Designing a minibinder against HycA

A tyrosine sits beside a histidine in a loop of the formate hydrogenlyase regulatory protein HycA from Actinomadura, offering a binder both an aromatic ring to lie against and a hydroxyl for hydrogen bonding. Elsewhere, the site presents tryptophans, arginines and the end of the protein chain.

The target sequence is: MRASSFIPHMFRILERSAEGLRGDYSAAMAVPDVIPIKHDPGYHTDTIGRCRDGQFFGSVTGVYPKDYKVGPDWQRQMRWYAVLHSFDVEGFHSGSKIWLAGTNRQGARDATQRAEAKLRQWLDDVPDRTYGDVAVRPFQVEVDEIVFGLVVERRRGRRNWAELYPQELGFGPPWDGLYST

The starting design, a helical minibinder of 92 residues, is: MEIDLDKIKSKEDLKAFARRLAAEDIPPLEADEIIALLVKLLAESGKLRQMAREITGDEGVDPDEISDDELRALKQKARKELYMIYKKAMAQ

Computed backbone of the complex, before any changes:
Amino acid sequence: MRASSFIPHMFRILERSAEGLRGDYSAAMAVPDVIPIKHDPGYHTDTIGRCRDGQFFGSVTGVYPKDYKVGPDWQRQMRWYAVLHSFDVEGFHSGSKIWLAGTNRQGARDATQRAEAKLRQWLDDVPDRTYGDVAVRPFQVEVDEIVFGLVVERRRGRRNWAELYPQELGFGPPWDGLYST
Amino acid sequence: MEIDLDKIKSKEDLKAFARRLAAEDIPPLEADEIIALLVKLLAESGKLRQMAREITGDEGVDPDEISDDELRALKQKARKELYMIYKKAMAQ
Repeated sequence: MRASSFIPHMFRILERSAEGLRGDYSAAMAVPDVIPIKHDPGYHTDTIGRCRDGQFFGSVTGVYPKDYKVGPDWQRQMRWYAVLHSFDVEGFHSGSKIWLAGTNRQGARDATQRAEAKLRQWLDDVPDRTYGDVAVRPFQVEVDEIVFGLVVERRRGRRNWAELYPQELGFGPPWDGLYST
Repeated sequence: MEIDLDKIKSKEDLKAFARRLAAEDIPPLEADEIIALLVKLLAESGKLRQMAREITGDEGVDPDEISDDELRALKQKARKELYMIYKKAMAQ
């Protein structure tokens, strides 16, 4: 059992990889250059898909500050963002729109509604939008000291995976686009 | 809403937590994030492993033998089930 080191937007440190001549093992440990993500209507990958100029990943996500504390006022610390990542047809990140809609101090209902409305506004401007599966490459941007993006995580002697921040959606073998949280 | 891990000892306590979110009229996006935080804290404290049999319904599960990948799956299962209980309660 490990003591809690609760750090929002955790860094995953690259560990020394296992050496060896195992082709199947080596392929299982490799992170593909292009990471598939399945469309999951109604949950965390609801507003993703393809468009005229490439691919997009939209979301509304709540984020606790780096130093938040669990206690009577913890709910007031949550910040809500509207997020739209854009990618070309090969999955290279081409840009992000990230907008702080507010915090729970203003009321979570209002903050989440503003974020959802902003995301809808951005999605309405995406040409030839079709919701569905995407396949994108890792990328990272930072806004308000929060990492947003799809980041390759490595652990010594273990499988590598890709994690979408700040939601912390994990993608790994068999790289079928299904996430874990 | 207050998270007190010492009060979470059974699956029924988890269900009660989800129903309380609905009773407090917490919006769906916030409720999901609150549930995610609860499940993360339970996983970090070891309590989620202790509840694995109740959550999975598999009496053969040994909490001490749950791999990191299995723990990740357990977190996802718990998070989604609690969210569904919350949604059902909100629909009343």

All structures and outcomes described here come from computation, and none has been measured.

The tyrosine is Y43. In the starting model, D32 on the binder's second helix hydrogen-bonds to it, while K80 and Y83 on the fourth helix rest against it. The second helix also runs past target W74 and W80, and the fourth reaches the target's terminal T181. Each candidate is made from the best design so far, and its mutations are kept only if predicted binding improves.

With D32H+L37A, the predicted advantage goes to the starting design. There, binder D32 hydrogen-bonds to target Y43 and H44, and binder L37 lies against target Y64, Y68 and W74. The candidate cannot be placed reliably on the target. Losing either the carboxylate or the leucine's nonpolar bulk could be responsible.

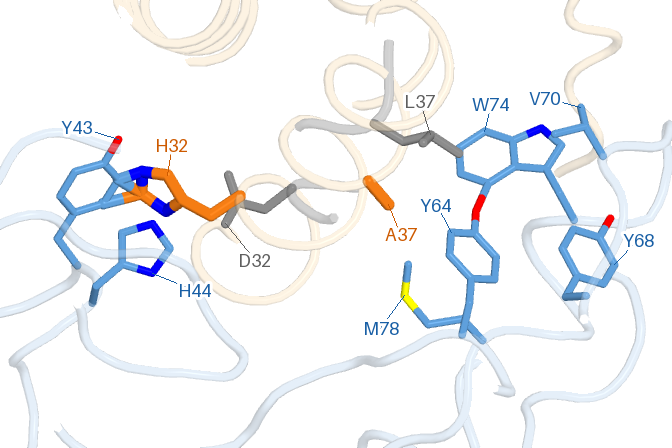
D32H+L37A near target Y43, H44, Y64, Y68 and W74, with old side chains gray, new ones orange and target residues blue. Here and below, any dashes link polar atoms that lie close in one sampled model; a bond that most other predictions lack is treated as absent in the text.

The predicted affinity of L37F comes out behind that of the starting design. Phenylalanine might seem a natural partner for target Y64, Y68 and W74, which the leucine touches, but no dependable binding geometry emerges. A larger, rigid ring may fit this aromatic patch less well.

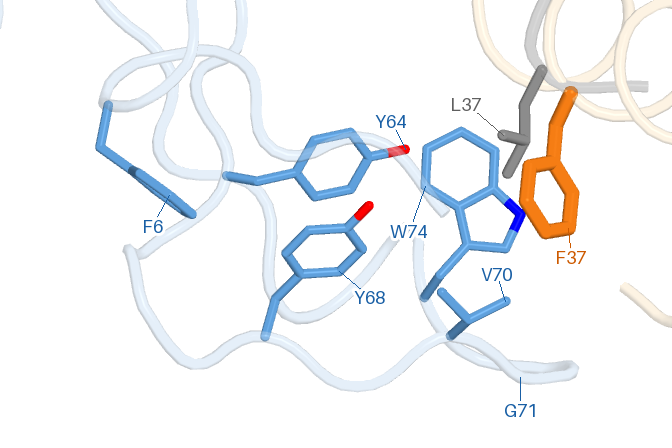
L37F with target Y64, Y68 and W74.

The I34V+D69E mutations are predicted to hurt binding. Binder I34 originally touches target W74 and Q75, and binder D69 forms a salt bridge with target R159. Both mutations preserve chemistry while altering reach, which may matter, but the new complex is too uncertain to show which is at fault.

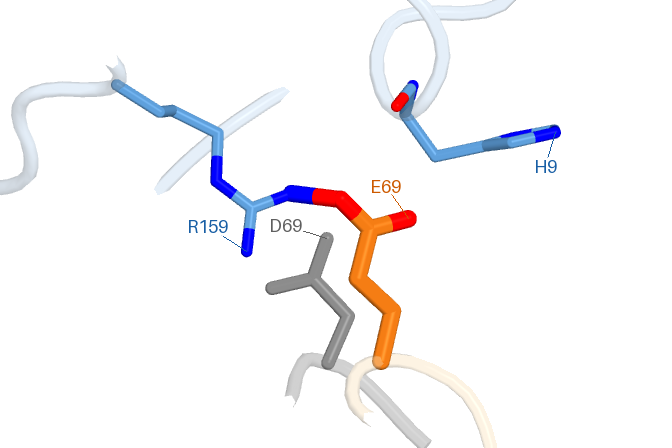
D69E with target H9 and R159.

Benchmarked against the starting design, E30K+Q50E ranks about equally for predicted binding. Binder E30 lies against target W80 and A108 and hydrogen-bonds to N104. The lysine keeps no stable contact, and the binder adopts a different orientation. Binder position 50 has no lasting partner before or after. A tie is not enough to keep the pair.

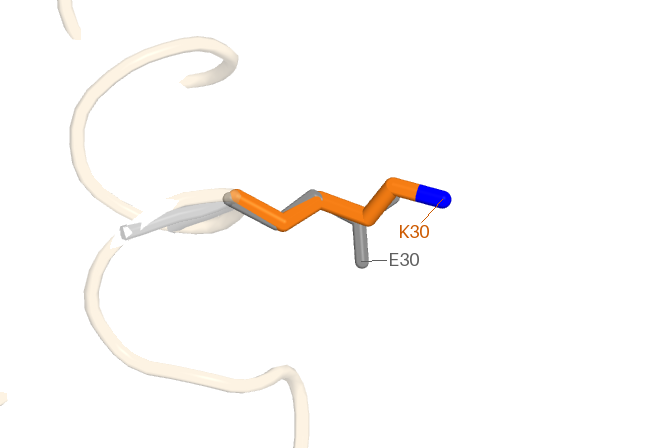
E30K, with the old binder superimposed on the new pose and no target residue near enough to draw.

R72N is predicted to bind more weakly than the starting design. Binder R72 only grazes target S180, yet with asparagine the model finds no convincing placement. So light a contact does not explain the loss, although the arginine's length or charge may contribute.

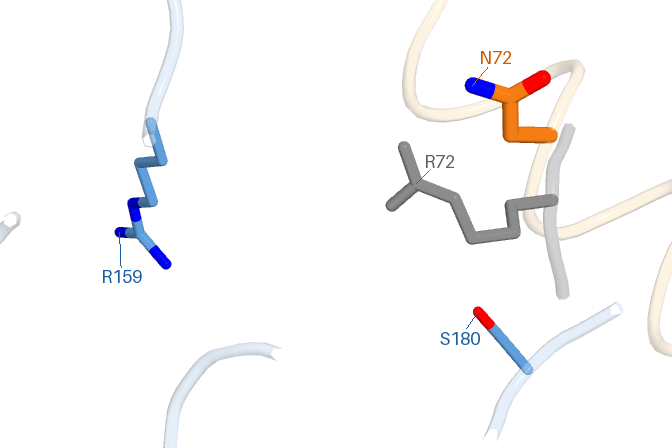
R72N with target R159 and S180.

E30R against the starting design is a predicted tie. Like lysine, arginine gives up the glutamate's contacts with target W80, N104 and A108, and the binder sits differently. Reversing this charge appears to lead to another arrangement of similar merit, and binder E30 stays.

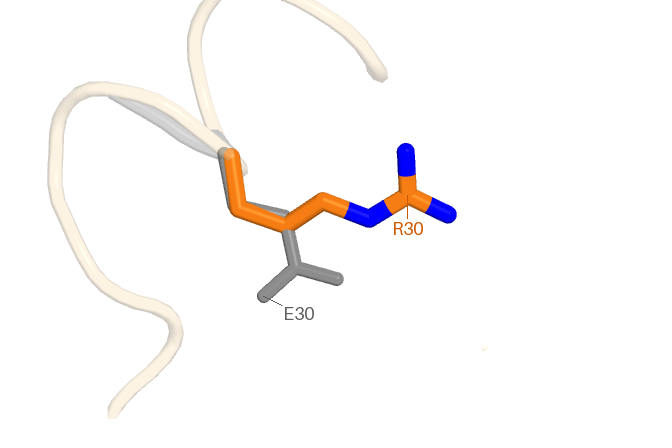
E30R, with the old binder overlaid on the new pose and no target residue within drawing range.

The computed affinity of K40N falls behind that of the starting design. Binder K40 makes only glancing contact with target E168, and the candidate's position is unresolved. A loose attraction between opposite charges may be lost, but the contacts offer little evidence.

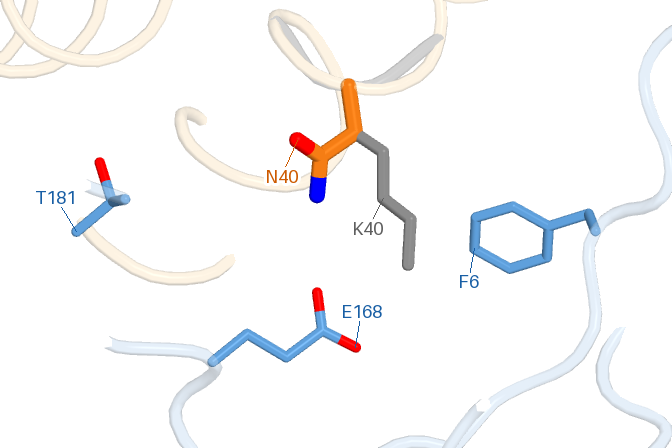
K40N, overlaid on the earlier design's pose, with target F6, E168 and T181.

E33Q+E44Q hurts modelled binding. Binder E33 rests on target M78 and W80, whereas binder E44 has no regular partner. Each mutation removes a negative charge while roughly preserving shape, and the complex becomes uncertain. Its place in the interface makes position 33 the likelier cause, though it is not tested alone.

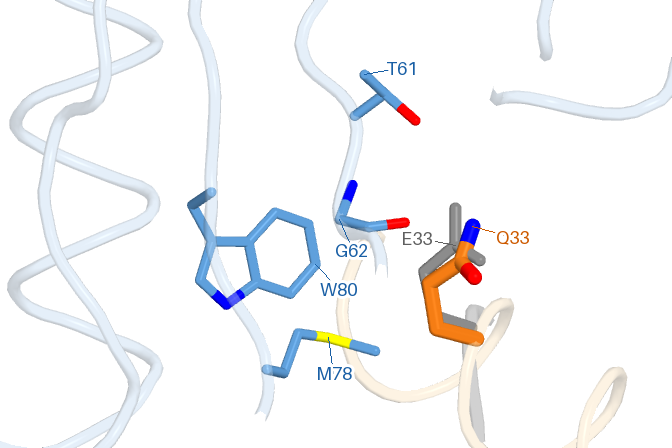
E33Q with target T61, G62, M78 and W80.

Compared with the starting design, M1Y+Y83L ranks lower for predicted binding. Binder M1 has a backbone hydrogen bond with target Q75, and binder Y83 leans on target Y43. Neither contact can be followed in the poorly defined new complex. Backbone bonds often tolerate a new side chain, so the lost ring at position 83 is a plausible explanation.

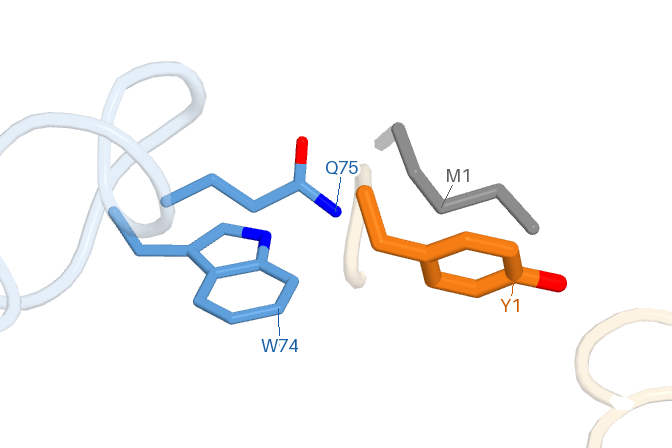
M1Y with target W74 and Q75.

L29A is weaker than the starting design in predicted binding. Binder L29 nestles among target V60, W80, T112 and E116, spanning strand and helix surfaces. With alanine there is no reliable fit, probably because a methyl group cannot fill the space that leucine occupies.

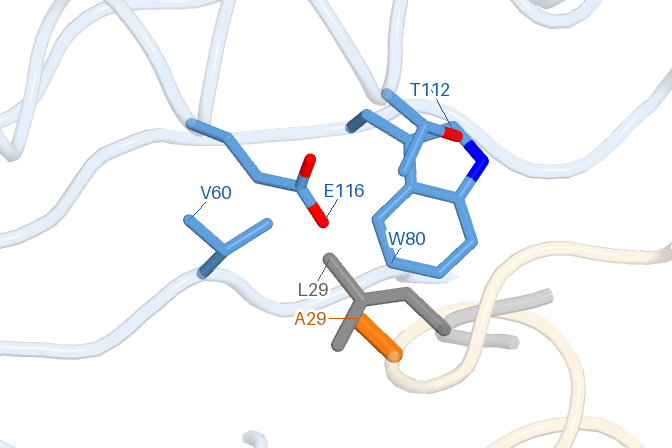
L29A with target V60, W80, T112 and E116.

Between D25W+P27W and the starting design, the predicted advantage lies with the latter. In this binder loop, D25 holds target R109 through a salt bridge and a backbone hydrogen bond, while P27 touches target A108 and R109. The candidate has no settled placement. Lost charge, added bulk and the removal of proline's backbone constraint could each contribute.

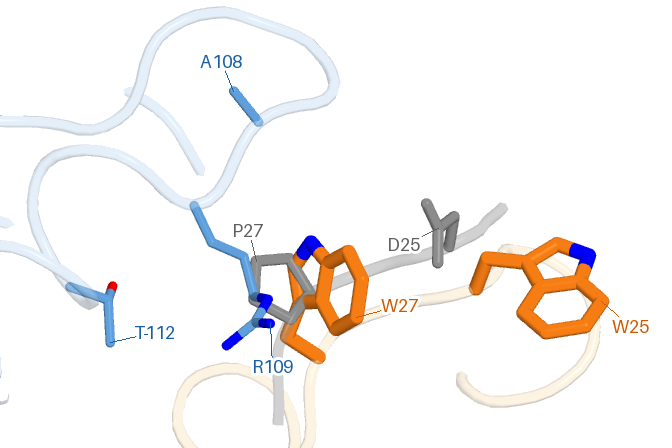
D25W+P27W with target A108, R109 and T112.

The expected affinity of D32A+G46A trails that of the starting design. Alanine cannot reproduce the aspartate's side-chain hydrogen bonding at target Y43 and H44, and the modelled complex is unreliable. This again points toward binder D32, although replacing G46, a binder loop glycine without stable target contact, could also strain the fold.

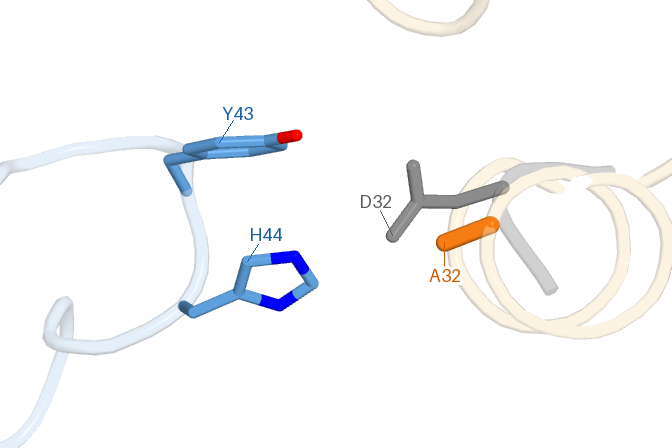
D32A with target Y43 and H44.

E44R is roughly neutral for predicted binding. The binder shifts, but neither glutamate nor arginine engages the target consistently, and the mutation is dropped. Tolerance of a full charge reversal here supports the suspicion that E33Q drives the earlier E33Q+E44Q loss.

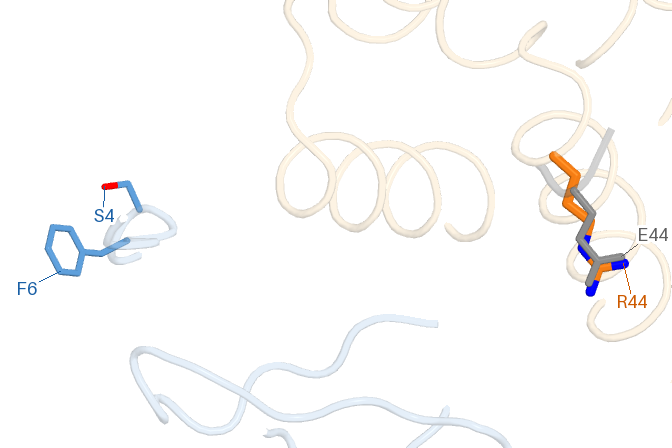
E44R with target S4 and F6.

Set beside the starting design, S45L+Y83I ranks lower for computed binding. Binder S45 has no persistent target contact, binder Y83 lies against target Y43, and the candidate cannot be positioned with confidence. Both aliphatic replacements of Y83 accompany losses, suggesting a preference for a ring, though each comes with a second mutation.

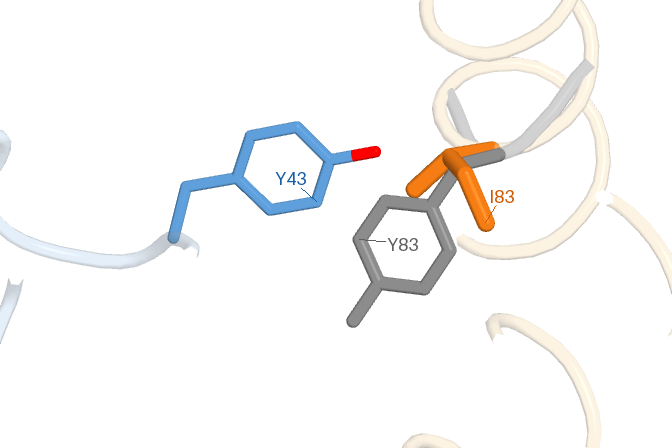
Y83I, superimposed on the earlier design's pose, with target Y43.

M84F is predicted to bind more strongly than the starting design. The methionine has no stable target contact, whereas the phenylalanine reaches target Y43, joining binder Y83 there. The binder shifts and its I34 loses contact with target W74, but the added aromatic packing apparently outweighs that cost. This candidate becomes the best design so far, and F84 is carried forward.

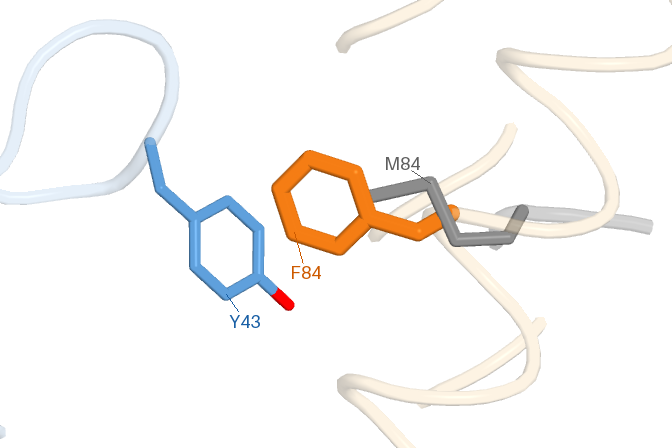
M84F with target Y43.

For D32V+E70I against the M84F design, the predicted advantage goes to the M84F design by a wide margin. In that model, binder D32 still hydrogen-bonds to target Y43 and H44, and binder E70 touches target F11. With both acids made nonpolar, no credible placement remains. Histidine, alanine and valine at position 32 all accompany losses, consistent with a need for the carboxylate, although none is tested alone.

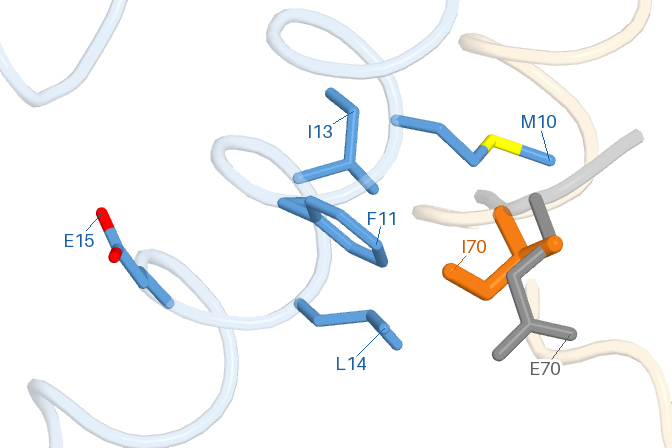
E70I with target M10, F11, I13, L14 and E15.

The predicted affinity of L37F, now made in the M84F design, comes out far behind that of its parent. Binder L37 here rests on target W74 alone, yet phenylalanine again leaves the complex ill defined. A loss in both backgrounds suggests that this position depends on shape as well as hydrophobicity.

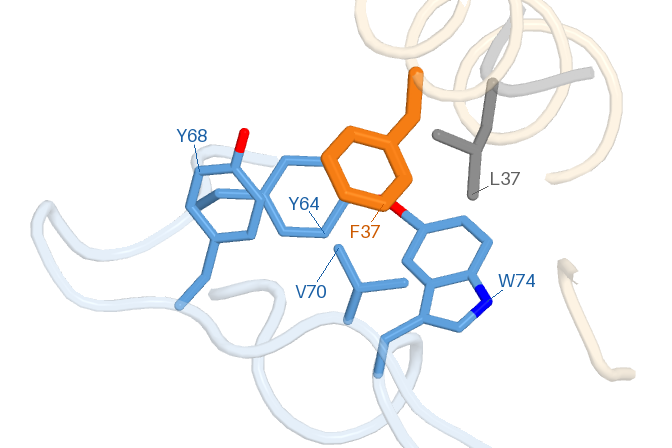
L37F with target Y64, Y68, V70 and W74.

P27D+Q76H greatly helps predicted binding relative to the M84F design. Where binder P27 touched target A108 and R109, the aspartate lies against R109 and T112 and hydrogen-bonds to T112, placing a negative charge beside the arginine. Where binder Q76 rested on target S180, the histidine fits along target Y179, S180 and T181, hydrogen-bonding to the backbone of Y179 and T181 and to the T181 side chain. As the binder shifts, its D68 gains packing against target R158, and its R72 a hydrogen bond to the backbone of target E168. Both mutations plausibly improve the polar fit, but their contributions cannot be separated. Both are kept.

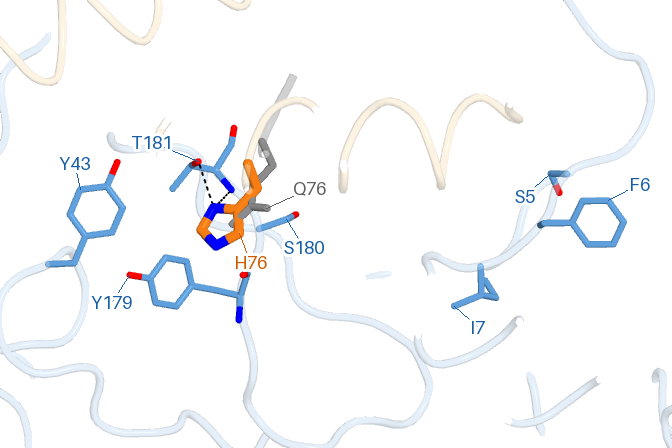
Q76H with target Y43, Y179, S180 and T181.

The best design overall is P27D+Q76H+M84F, which has a confidently modelled interface and is predicted to bind far better than the start.

Its sequence is: MEIDLDKIKSKEDLKAFARRLAAEDIDPLEADEIIALLVKLLAESGKLRQMAREITGDEGVDPDEISDDELRALKHKARKELYFIYKKAMAQ

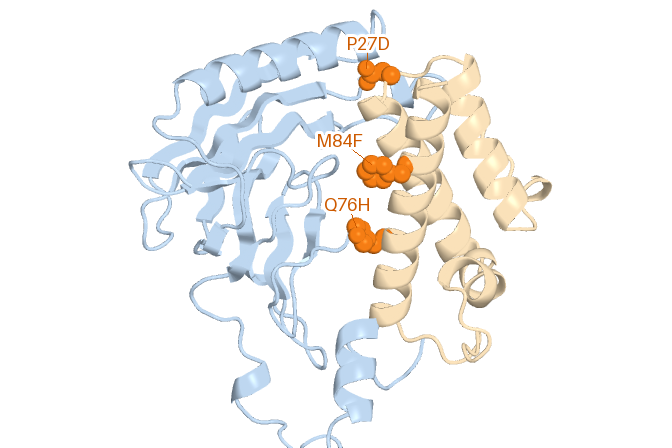
The whole final complex, with the target pale blue, the binder pale orange and the side chains that differ from the start as orange spheres.

The predictions favor a binder that surrounds target Y43 with both polar and aromatic partners. In the final model, binder D32 and R79 hydrogen-bond to target Y43 and H44, while binder Y83 and F84 bring their rings against the tyrosine. Binder K80 also touches it and forms a salt bridge with target D40. Along the binder's second helix, the predictions favor leucine at 29 against target V60 and W80, leucine at 37 against target W74, and probably glutamate at 33 beside target M78.

Around these contacts, the favored side chains are polar. Binder aspartates at 25 and 68 pair with target R109 and R158, and arginine at 72 reaches target E163, E168 and S180. Aspartate at 27 and histidine at 76, supported only as a pair, engage target T112 and the chain end respectively. On the binder, the predictions argue against shrinking L29, enlarging L37 to phenylalanine, or replacing K40 or R72 with asparagine. Less certainly, they discourage removing the D32 carboxylate or the Y83 ring, and crowding positions 25 and 27 with tryptophans. Reversing the charge at binder position 30 or 44 brings no predicted gain.